Side-chain changes in a minibinder against oxidoreductase subunit E

A cysteine in a loop is the most distinctive residue of this site on bacterial NAD(P)H-dependent oxidoreductase subunit E. The site also takes in helices and an exposed strand. All structures and binding effects here came from prediction, and none were measured.

Target: MSAVAQILSRPDLPDRADRDAPNILKTLLAIQSEVGHVPPASVPEIAAALGVTDAEVAGVLSFYPDLRTSAPGRHVVRVCQGESCVANHCGRVLKEFEKKLGVSLGETTRDGRFTLEKVYCAGNCAAAPTVMIGEDVHGRVTPEKVGTLLKDCR

Starting binder, 85 residues: GVEHLITVHRIVYEGGRSREELLEYVEFDSSVSREEVIEKAKEILKKLLKQRKDYKKIYMGETTALAYRGNDIEMFEVRVYRVKN

The two are predicted to dock like this:
């Protein structure tokens, strides 16, 4: 039984008789929470379990940007784009991360180490610009500090 | 100084978009252990879900849950962060 199949058998998932898009979304979010992403190879298995077509599942996967179809990087870097961080030039910090990592927002480095994401509000406004790396929050980040922050990640 | 943060997020799924809202932000100094902060995060989630009695829930670990009622689909994510520098 695959990891996805084990998740699909959970009793706390939504009623499988309900074939609408919200039921597909709920199931995909549950899979992503446990697996880290929704494997594209699992689309037929998900569709069968929910009584919907592969196209309907794939449609929901492509429609919601929150859903990932590849494993996130070992270190997820989130750059705050909230109003306080914008006022403190967080765009320069974001551009430096893109330059150093060789990726754009939403992308993962080829070596699988880093995924670059945005966050709209980190709650750490007094220490803007704010960057989260995994479970760590860093304040007052400047473009000059980006290299050091990345070197500290294994 | 501040050693840990809790941020509380509500993510609403509608119209092919997700919208994230910061509900709460709590700072903790060194007098509160990381284990205590994590327990507080679990308590915050439980309190939010009590306000959603008529919603069905899908728990995604101990600090995240999806709450839904028909097409009303919300995720509550309670994040714990360690403050660096």
């Amino acid at each position: 039984m695959s990891a996805v199949a084990q998740i699909l058998s959970r009793p706390d998932l939504p009623d499988r008789a309900d074939r609408d898009a919200p039921n597909i979304l709920k199931t995909l979010l549950a899979i992503q929470s446990e697996v880290g992403h929704v494997p594209p190879a699992s689309v037929p298995e998900i569709a069968a379990a929910l009584g919907v077509t592969d196209a309907e599942v794939a449609g929901v996967l492509s429609f919601y940007p929150d859903l990932r179809t590849s494993a996130p990087g070992r270190h997820v870097v989130r750059v705050c784009q909230g109003e306080s961080c914008v006022a403190n030039h967080c765009g320069r910090v974001l551009k430096e991360f893109e330059k150093k990592l060789g990726v754009s927002l939403g992308e993962t480095t080829r070596d699988g180490r880093f995924t670059l994401e945005k966050v709209y509000c980190a709650g750490n406004c007094a220490a803007a610009p704010t960057v989260m790396i995994g479970e760590d929050v860093h304040g007052r980040v400047t473009p000059e500090k980006v290299g050091t922050l990345l070197k500290d990640c294994r | 100084g501040v050693e840990h943060l809790i941020t509380v997020h509500r993510i609403v799924y509608e119209g092919g978009r997700s919208r994230e809202e910061l509900l709460e932000y709590v700072e903790f100094d060194s007098s509160v252990s990381r284990e205590e902060v994590i327990e507080k995060a679990k308590e915050i989630l439980k309190k939010l879900l009590k306000q959603r009695k008529d919603y069905k829930k899908i728990y995604m670990g101990e600090t995240t849950a999806l709450a839904y009622r028909g097409n009303d689909i919300e995720m509550f994510e309670v994040r714990v962060y360690r403050v660096k520098n």

Every substitution was made in the binder and compared with the baseline, meaning the best design up to that step.

Step 1. The model suggested that R17Q+Y81R hindered recognition of the target. R17 had only grazed target Y64, whereas Y81, on strand 5, had rested against target M132, E135 and V137. The variant could not be placed reliably. Putting a charge on that partly hydrophobic patch was a plausible cause, although the two substitutions were not separated.

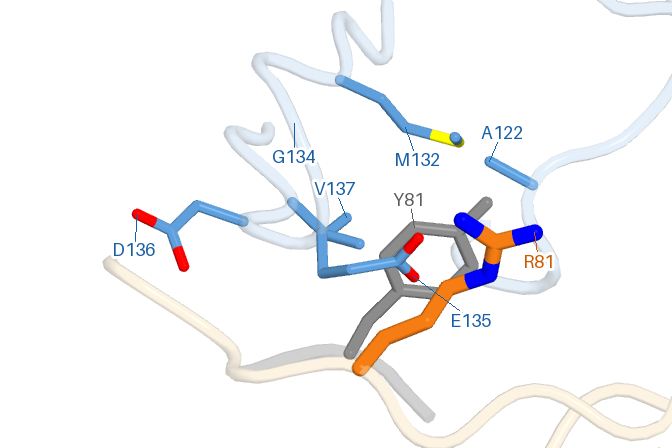
Y81R near target M132, E135 and V137, with the old side chain gray, the new one orange and target residues blue. In every panel, a dashed line is a polar contact in that particular model; only those that persist from model to model count as bonds in the text.

Step 2. With R34N, predicted affinity was roughly maintained. R34, on the binder's helix, had formed a salt bridge with target E135, and the shorter, neutral asparagine made no lasting contact. The bridge apparently added little, as is common when water competes for both charges. The baseline kept R34.

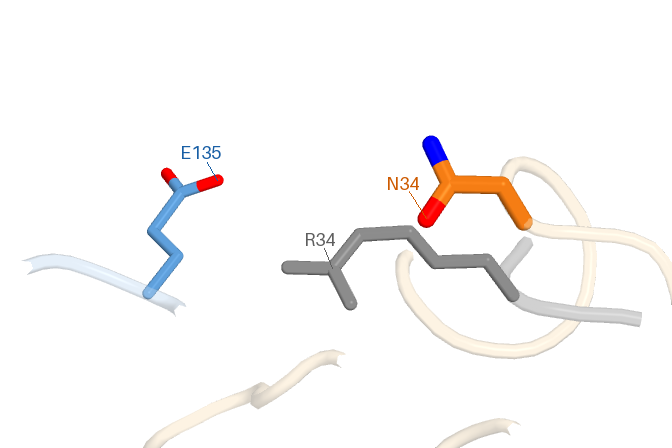
R34N beside target E135.

Step 3. Relative to the baseline, Y25T+V83T gave a poorer predicted binder. Y25, on strand 2, had lain against target G123 and hydrogen-bonded to its backbone, while V83, on strand 5, had touched target V137. No dependable binding arrangement emerged. Threonine could have been too short at 25, too polar at 83, or both.

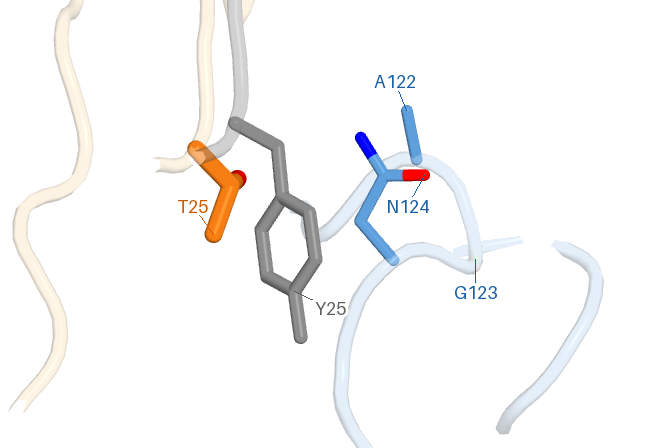
Y25T by target A122, G123 and N124.

Step 4. R82V versus the baseline, in computed binding: advantage to the baseline. R82 had paired its backbone with target E135 and V137 and formed a salt bridge with target D136. Valine can make the same backbone bonds, yet the model found no convincing placement. This acidic stretch may have preferred a long, positive side chain.

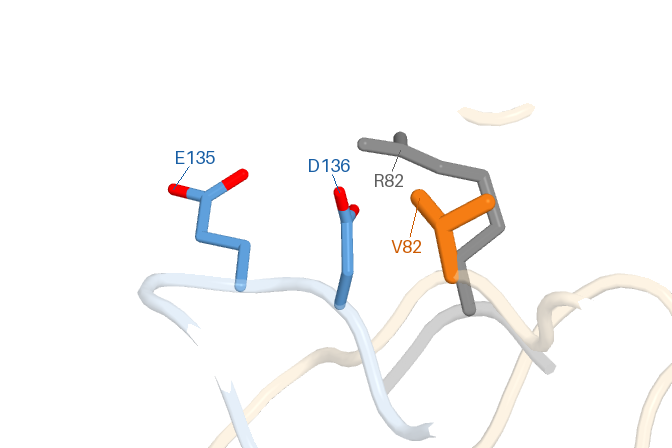
R82V next to target E135 and D136.

Step 5. Following L66M, the binder was expected to hold the target about as tightly as before. On strand 4, leucine had touched target L29, and methionine reached A30 as well. One flexible hydrophobic contact more seemed to matter little, and the substitution was not kept.

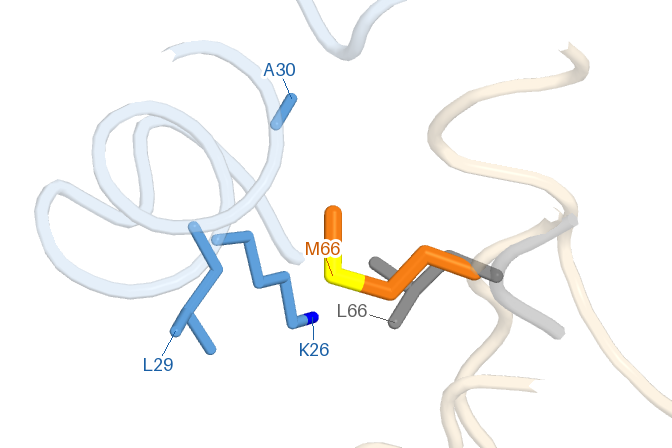
L66M facing target K26, L29 and A30.

Step 6. For Y25R+Y68F, predicted affinity stayed about level. Arginine reproduced both the packing and the backbone hydrogen bond at target G123, suggesting that reach and a donor group could stand in for the ring. F68, on strand 4, still lay against target K26 without its hydroxyl and added P14. The baseline was unchanged.

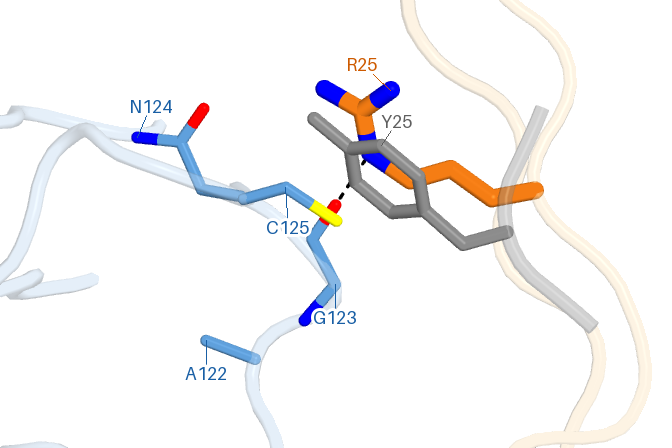
Y25R alongside target residues A122 through C125.

Step 7. The model suggested that E20I had little effect on recognition. The strand 2 glutamate had only brushed target V119, while isoleucine settled against Y120. Binder R79 also came near target R78, so repulsion might have offset the new packing. E20 stayed.

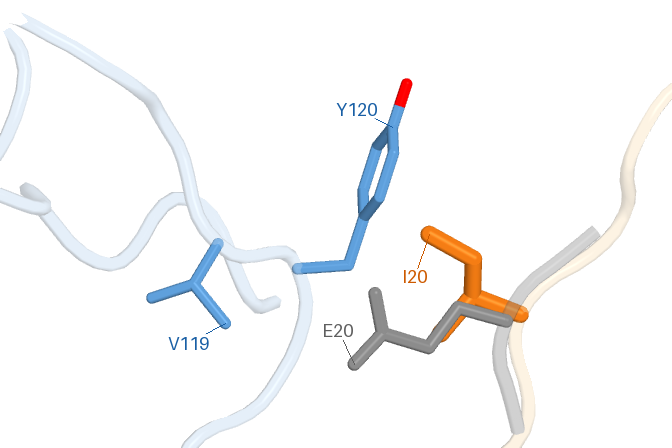
E20I near target V119 and Y120.

Step 8. With I58L, predicted affinity improved. Both isomers, on strand 3, contacted target L13 and K26, but with leucine the backbone also hydrogen-bonded to target R10. Moving the branch away from the main chain may have allowed a closer fit. The gain came despite binder R79 approaching target R78, and this became the baseline.

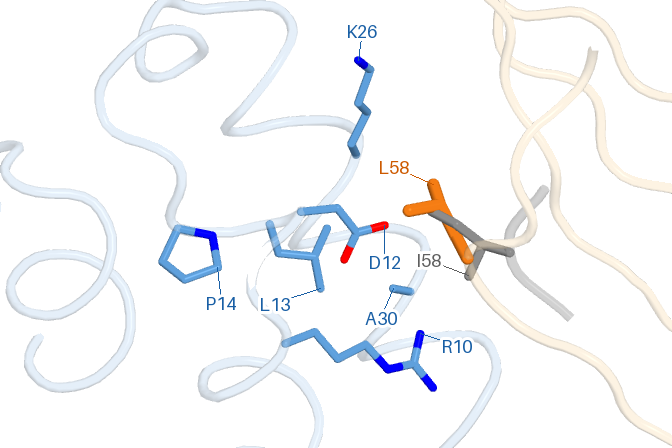
I58L among target R10, L13, P14 and K26.

Step 9. Against that baseline, L58V made a poorer predicted binder. Valine retained target L13 but lost K26 and the backbone bond to R10. Binder L66 also left target L29, and neither a new contact between binder Y68 and target P14 nor separating the two arginines compensated. Valine was probably too short to span the spot.

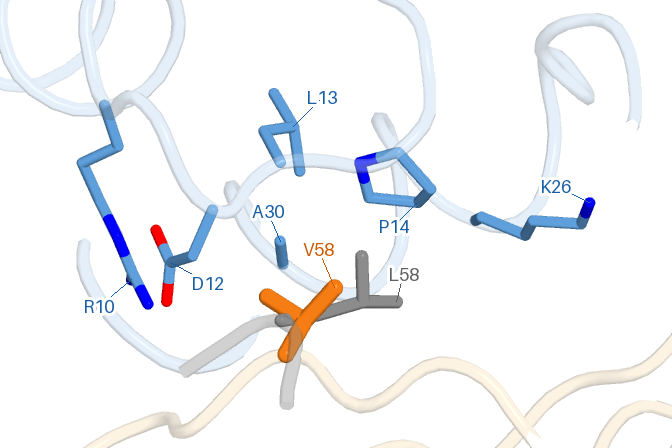
L58V with target R10, L13, K26 and A30.

Step 10. L5A versus the baseline, in modelled binding: a large advantage to the baseline. L5, on strand 1, had leaned on target V137, and alanine made no persistent contact. A new hydrogen bond from binder Y59 to target E34 did not rescue it. The leucine likely helped bury V137 beside the paired strands.

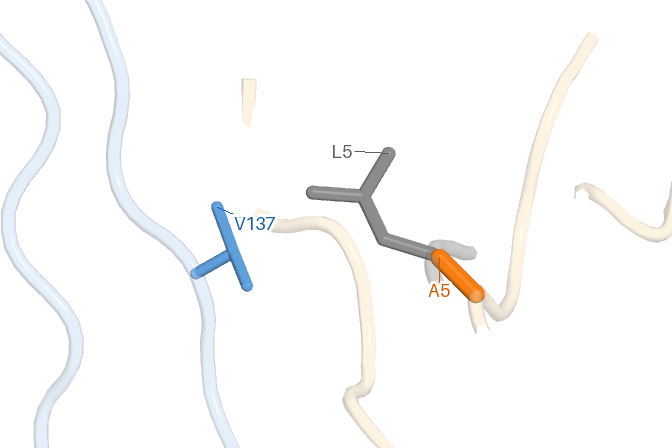
L5A opposite target V137.

Step 11. Following M75E, the binder was predicted to bind more tightly. Both side chains, on strand 5, only skimmed target S33. Elsewhere, binder Y68 gained target P14, and binder Y13 lost its hydrogen bond to target D66. These contacts did not explain the gain, but E75 was carried forward.

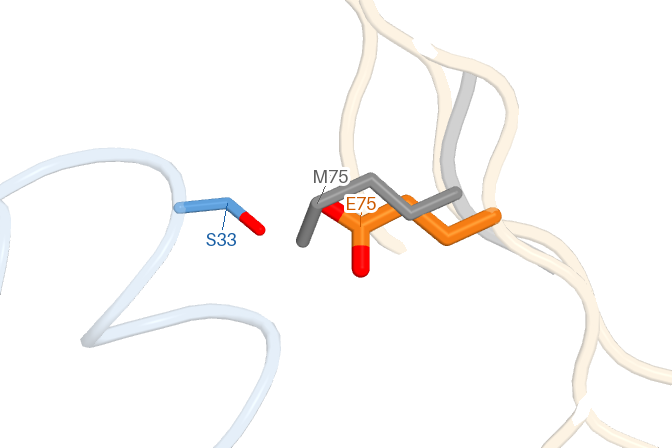
M75E near target S33.

Step 12. For L58E+L66E, predicted affinity fell sharply. L58 had contacted target P14 and K26 and bonded to R10 through its backbone, while L66 had covered target L29. The variant had no trustworthy placement. Carboxylates are costly to bury against nonpolar surface, even near lysine and arginine, but neither substitution could be blamed alone.

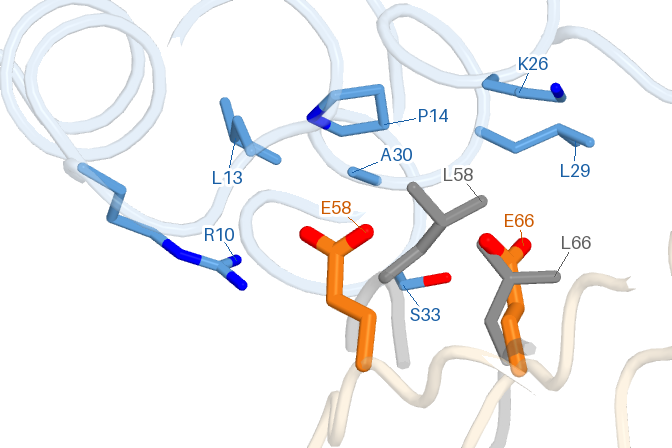
L58E+L66E laid onto the earlier design's pose, near target R10, P14, K26 and L29.

Step 13. The model suggested that T7I+L66G enhanced recognition. On strand 1, isoleucine met target A122 where threonine had made no regular contact, while glycine gave up target L29. Binder H9 gained a hydrogen bond to the backbone of target C121, binder Y13 gained packing against target L25 and Y64, and binder Y59 left target E34. Added hydrophobic contact, reduced bulk or both may have reseated the sheet. The pair entered the baseline together.

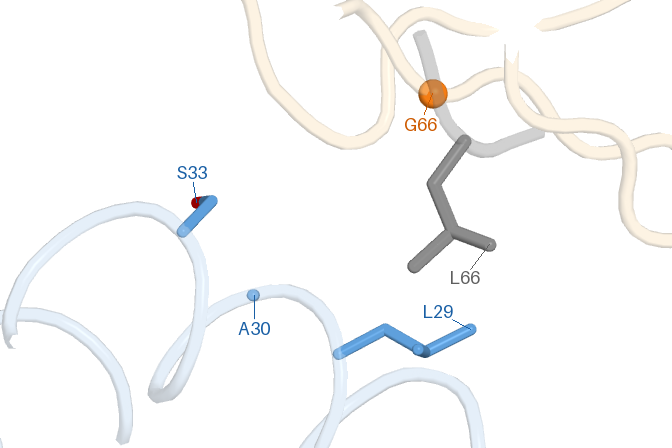
L66G facing target L29, A30 and S33.

Step 14. With S18V+L22M, both on strand 2, predicted affinity worsened. Valine touched target Y64 but could not replace the serine's hydrogen bond to target D66, and binder Y13 also lost its packing there. Methionine preserved the contact with target C121. That pointed toward the missing hydroxyl, though neither substitution was tested alone.

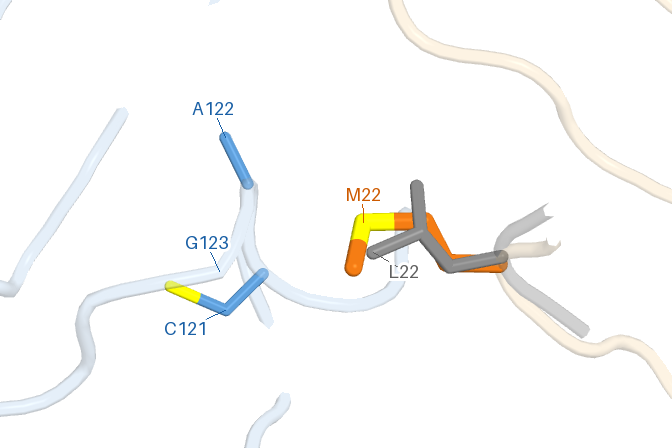
L22M beside target C121, A122 and G123.

Step 15. Relative to the baseline, Y59V produced a far poorer predicted binder. The strand 3 tyrosine had lain against target S33, whereas valine touched A30. Binder L58 lost target A30, and binder E75 lost target L29. The large ring seemed to help position its neighbors along this target helix.

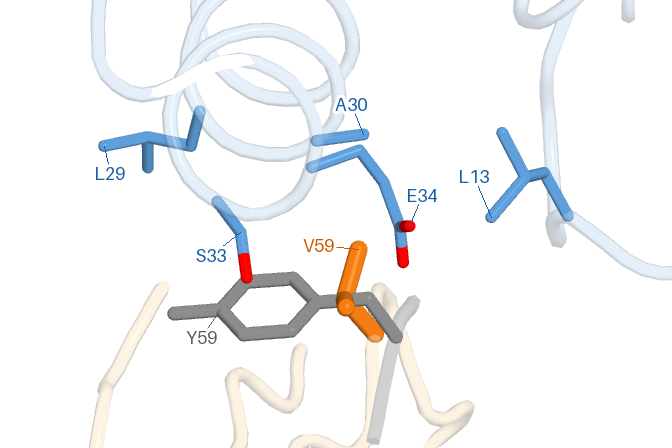
Y59V near target L29, A30, S33 and E34.

Step 16. K57N+L58S versus the baseline, in predicted binding: the baseline won by a wide margin. On strand 3, K57 had hardly reached target R10, and asparagine touched P14. Serine lost the leucine's packing against target K26, L29 and A30 and its bond to R10, merely grazing D12 and L13. Binder G70 lost its backbone bond to target K26, and new hydrogen bonds from binder T64 and Y68 did not make up the deficit. Losing leucine was the likelier cause, given step 9, but K57N could have contributed.

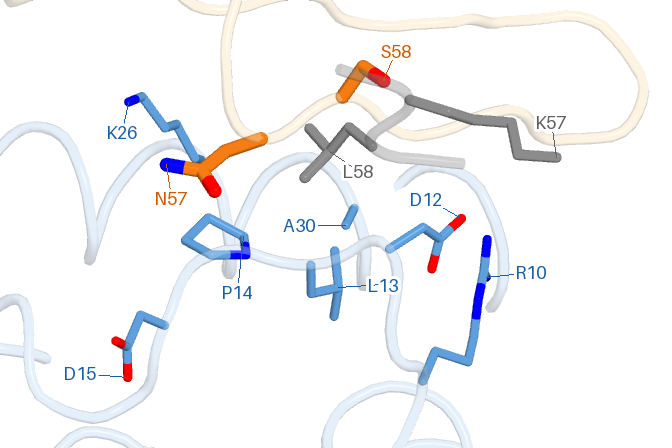
K57N+L58S around target R10, L13, P14 and K26.

Step 17. Following I11V, the binder was expected to bind about as tightly as the baseline. Either residue on strand 1 was only marginally in touch with target D66, so one carbon fewer presumably mattered little. Binder L22 slipped off target C121 without evident cost. I11 was retained.

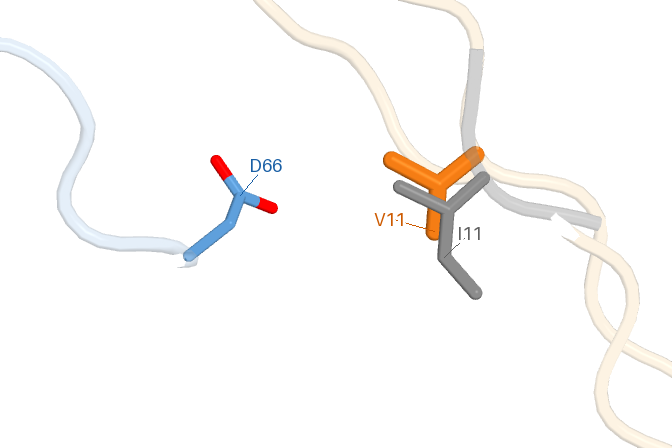
I11V near target D66.

Step 18. For R82K, computed affinity stayed roughly level. Both residues made the backbone bonds to target E135 and V137, and this baseline no longer showed the D136 salt bridge. Together with step 4, that suggested length or general positive charge mattered more than one specific ion pair. R82 remained.

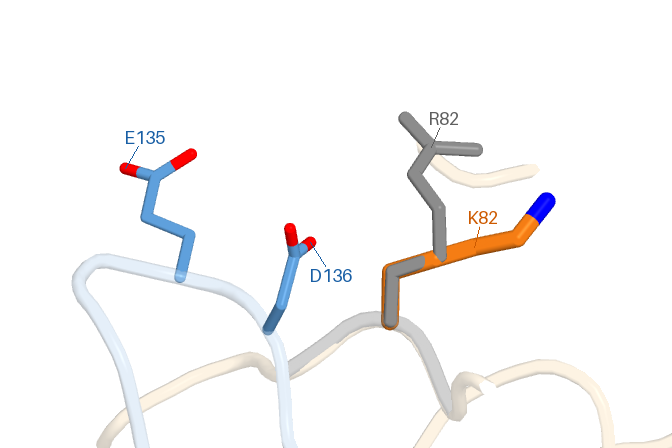
R82K alongside target E135 and D136.

Step 19. The model suggested that Y81L left recognition about unchanged. Leucine covered the same target residues as tyrosine: M132, E135 and V137. Hydrophobic bulk apparently sufficed without an aromatic ring, which was consistent with the poor showing of the arginine-containing pair in step 1. The baseline kept Y81.

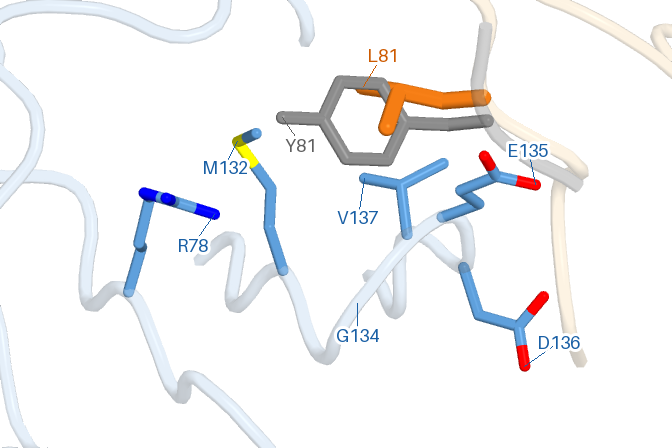
Y81L against target M132, E135 and V137.

The best design came from step 13 and carried T7I+I58L+L66G+M75E. It was predicted to bind far better than the starting design, with a confidently modelled interface.

Final sequence: GVEHLIIVHRIVYEGGRSREELLEYVEFDSSVSREEVIEKAKEILKKLLKQRKDYKKLYMGETTAGAYRGNDIEEFEVRVYRVKN

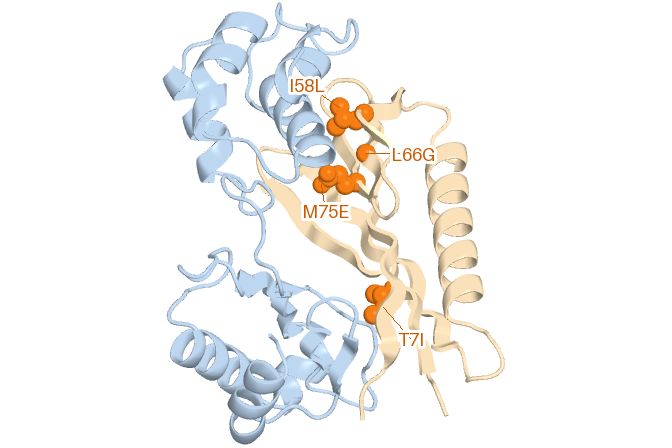
The final complex, with the target pale blue, the binder pale orange and side chains that differ from the start as orange spheres.

At the target's exposed strand, the predictions favored backbone pairing through binder positions 82 and 84, with arginine or lysine at 82. They also favored hydrophobic cover around target V137, from leucine at 5, tyrosine or leucine at 81, and possibly valine at 83.

Along the target helix bearing K26 to S33, the favored binder residues were leucine at 58 and tyrosine at 59, with glutamate at 75 for unclear reasons. Near the target's cysteine loop, isoleucine at 7 was favored in combination with glycine at 66 across the sheet, and a long hydrogen-bond donor appeared to suit 25. Binder Y13 and S18 supplied hydroxyls to target D66.

The predictions disfavored shrinking binder positions 5, 58 or 59, and valine at 82. With less certainty, because these came in pairs, they argued against charge at 58, 66 or 81 and against removing the hydroxyl at 18. Positions 11, 20 and 34 tolerated the changes tried, and an extra contact or salt bridge did not by itself guarantee higher predicted affinity.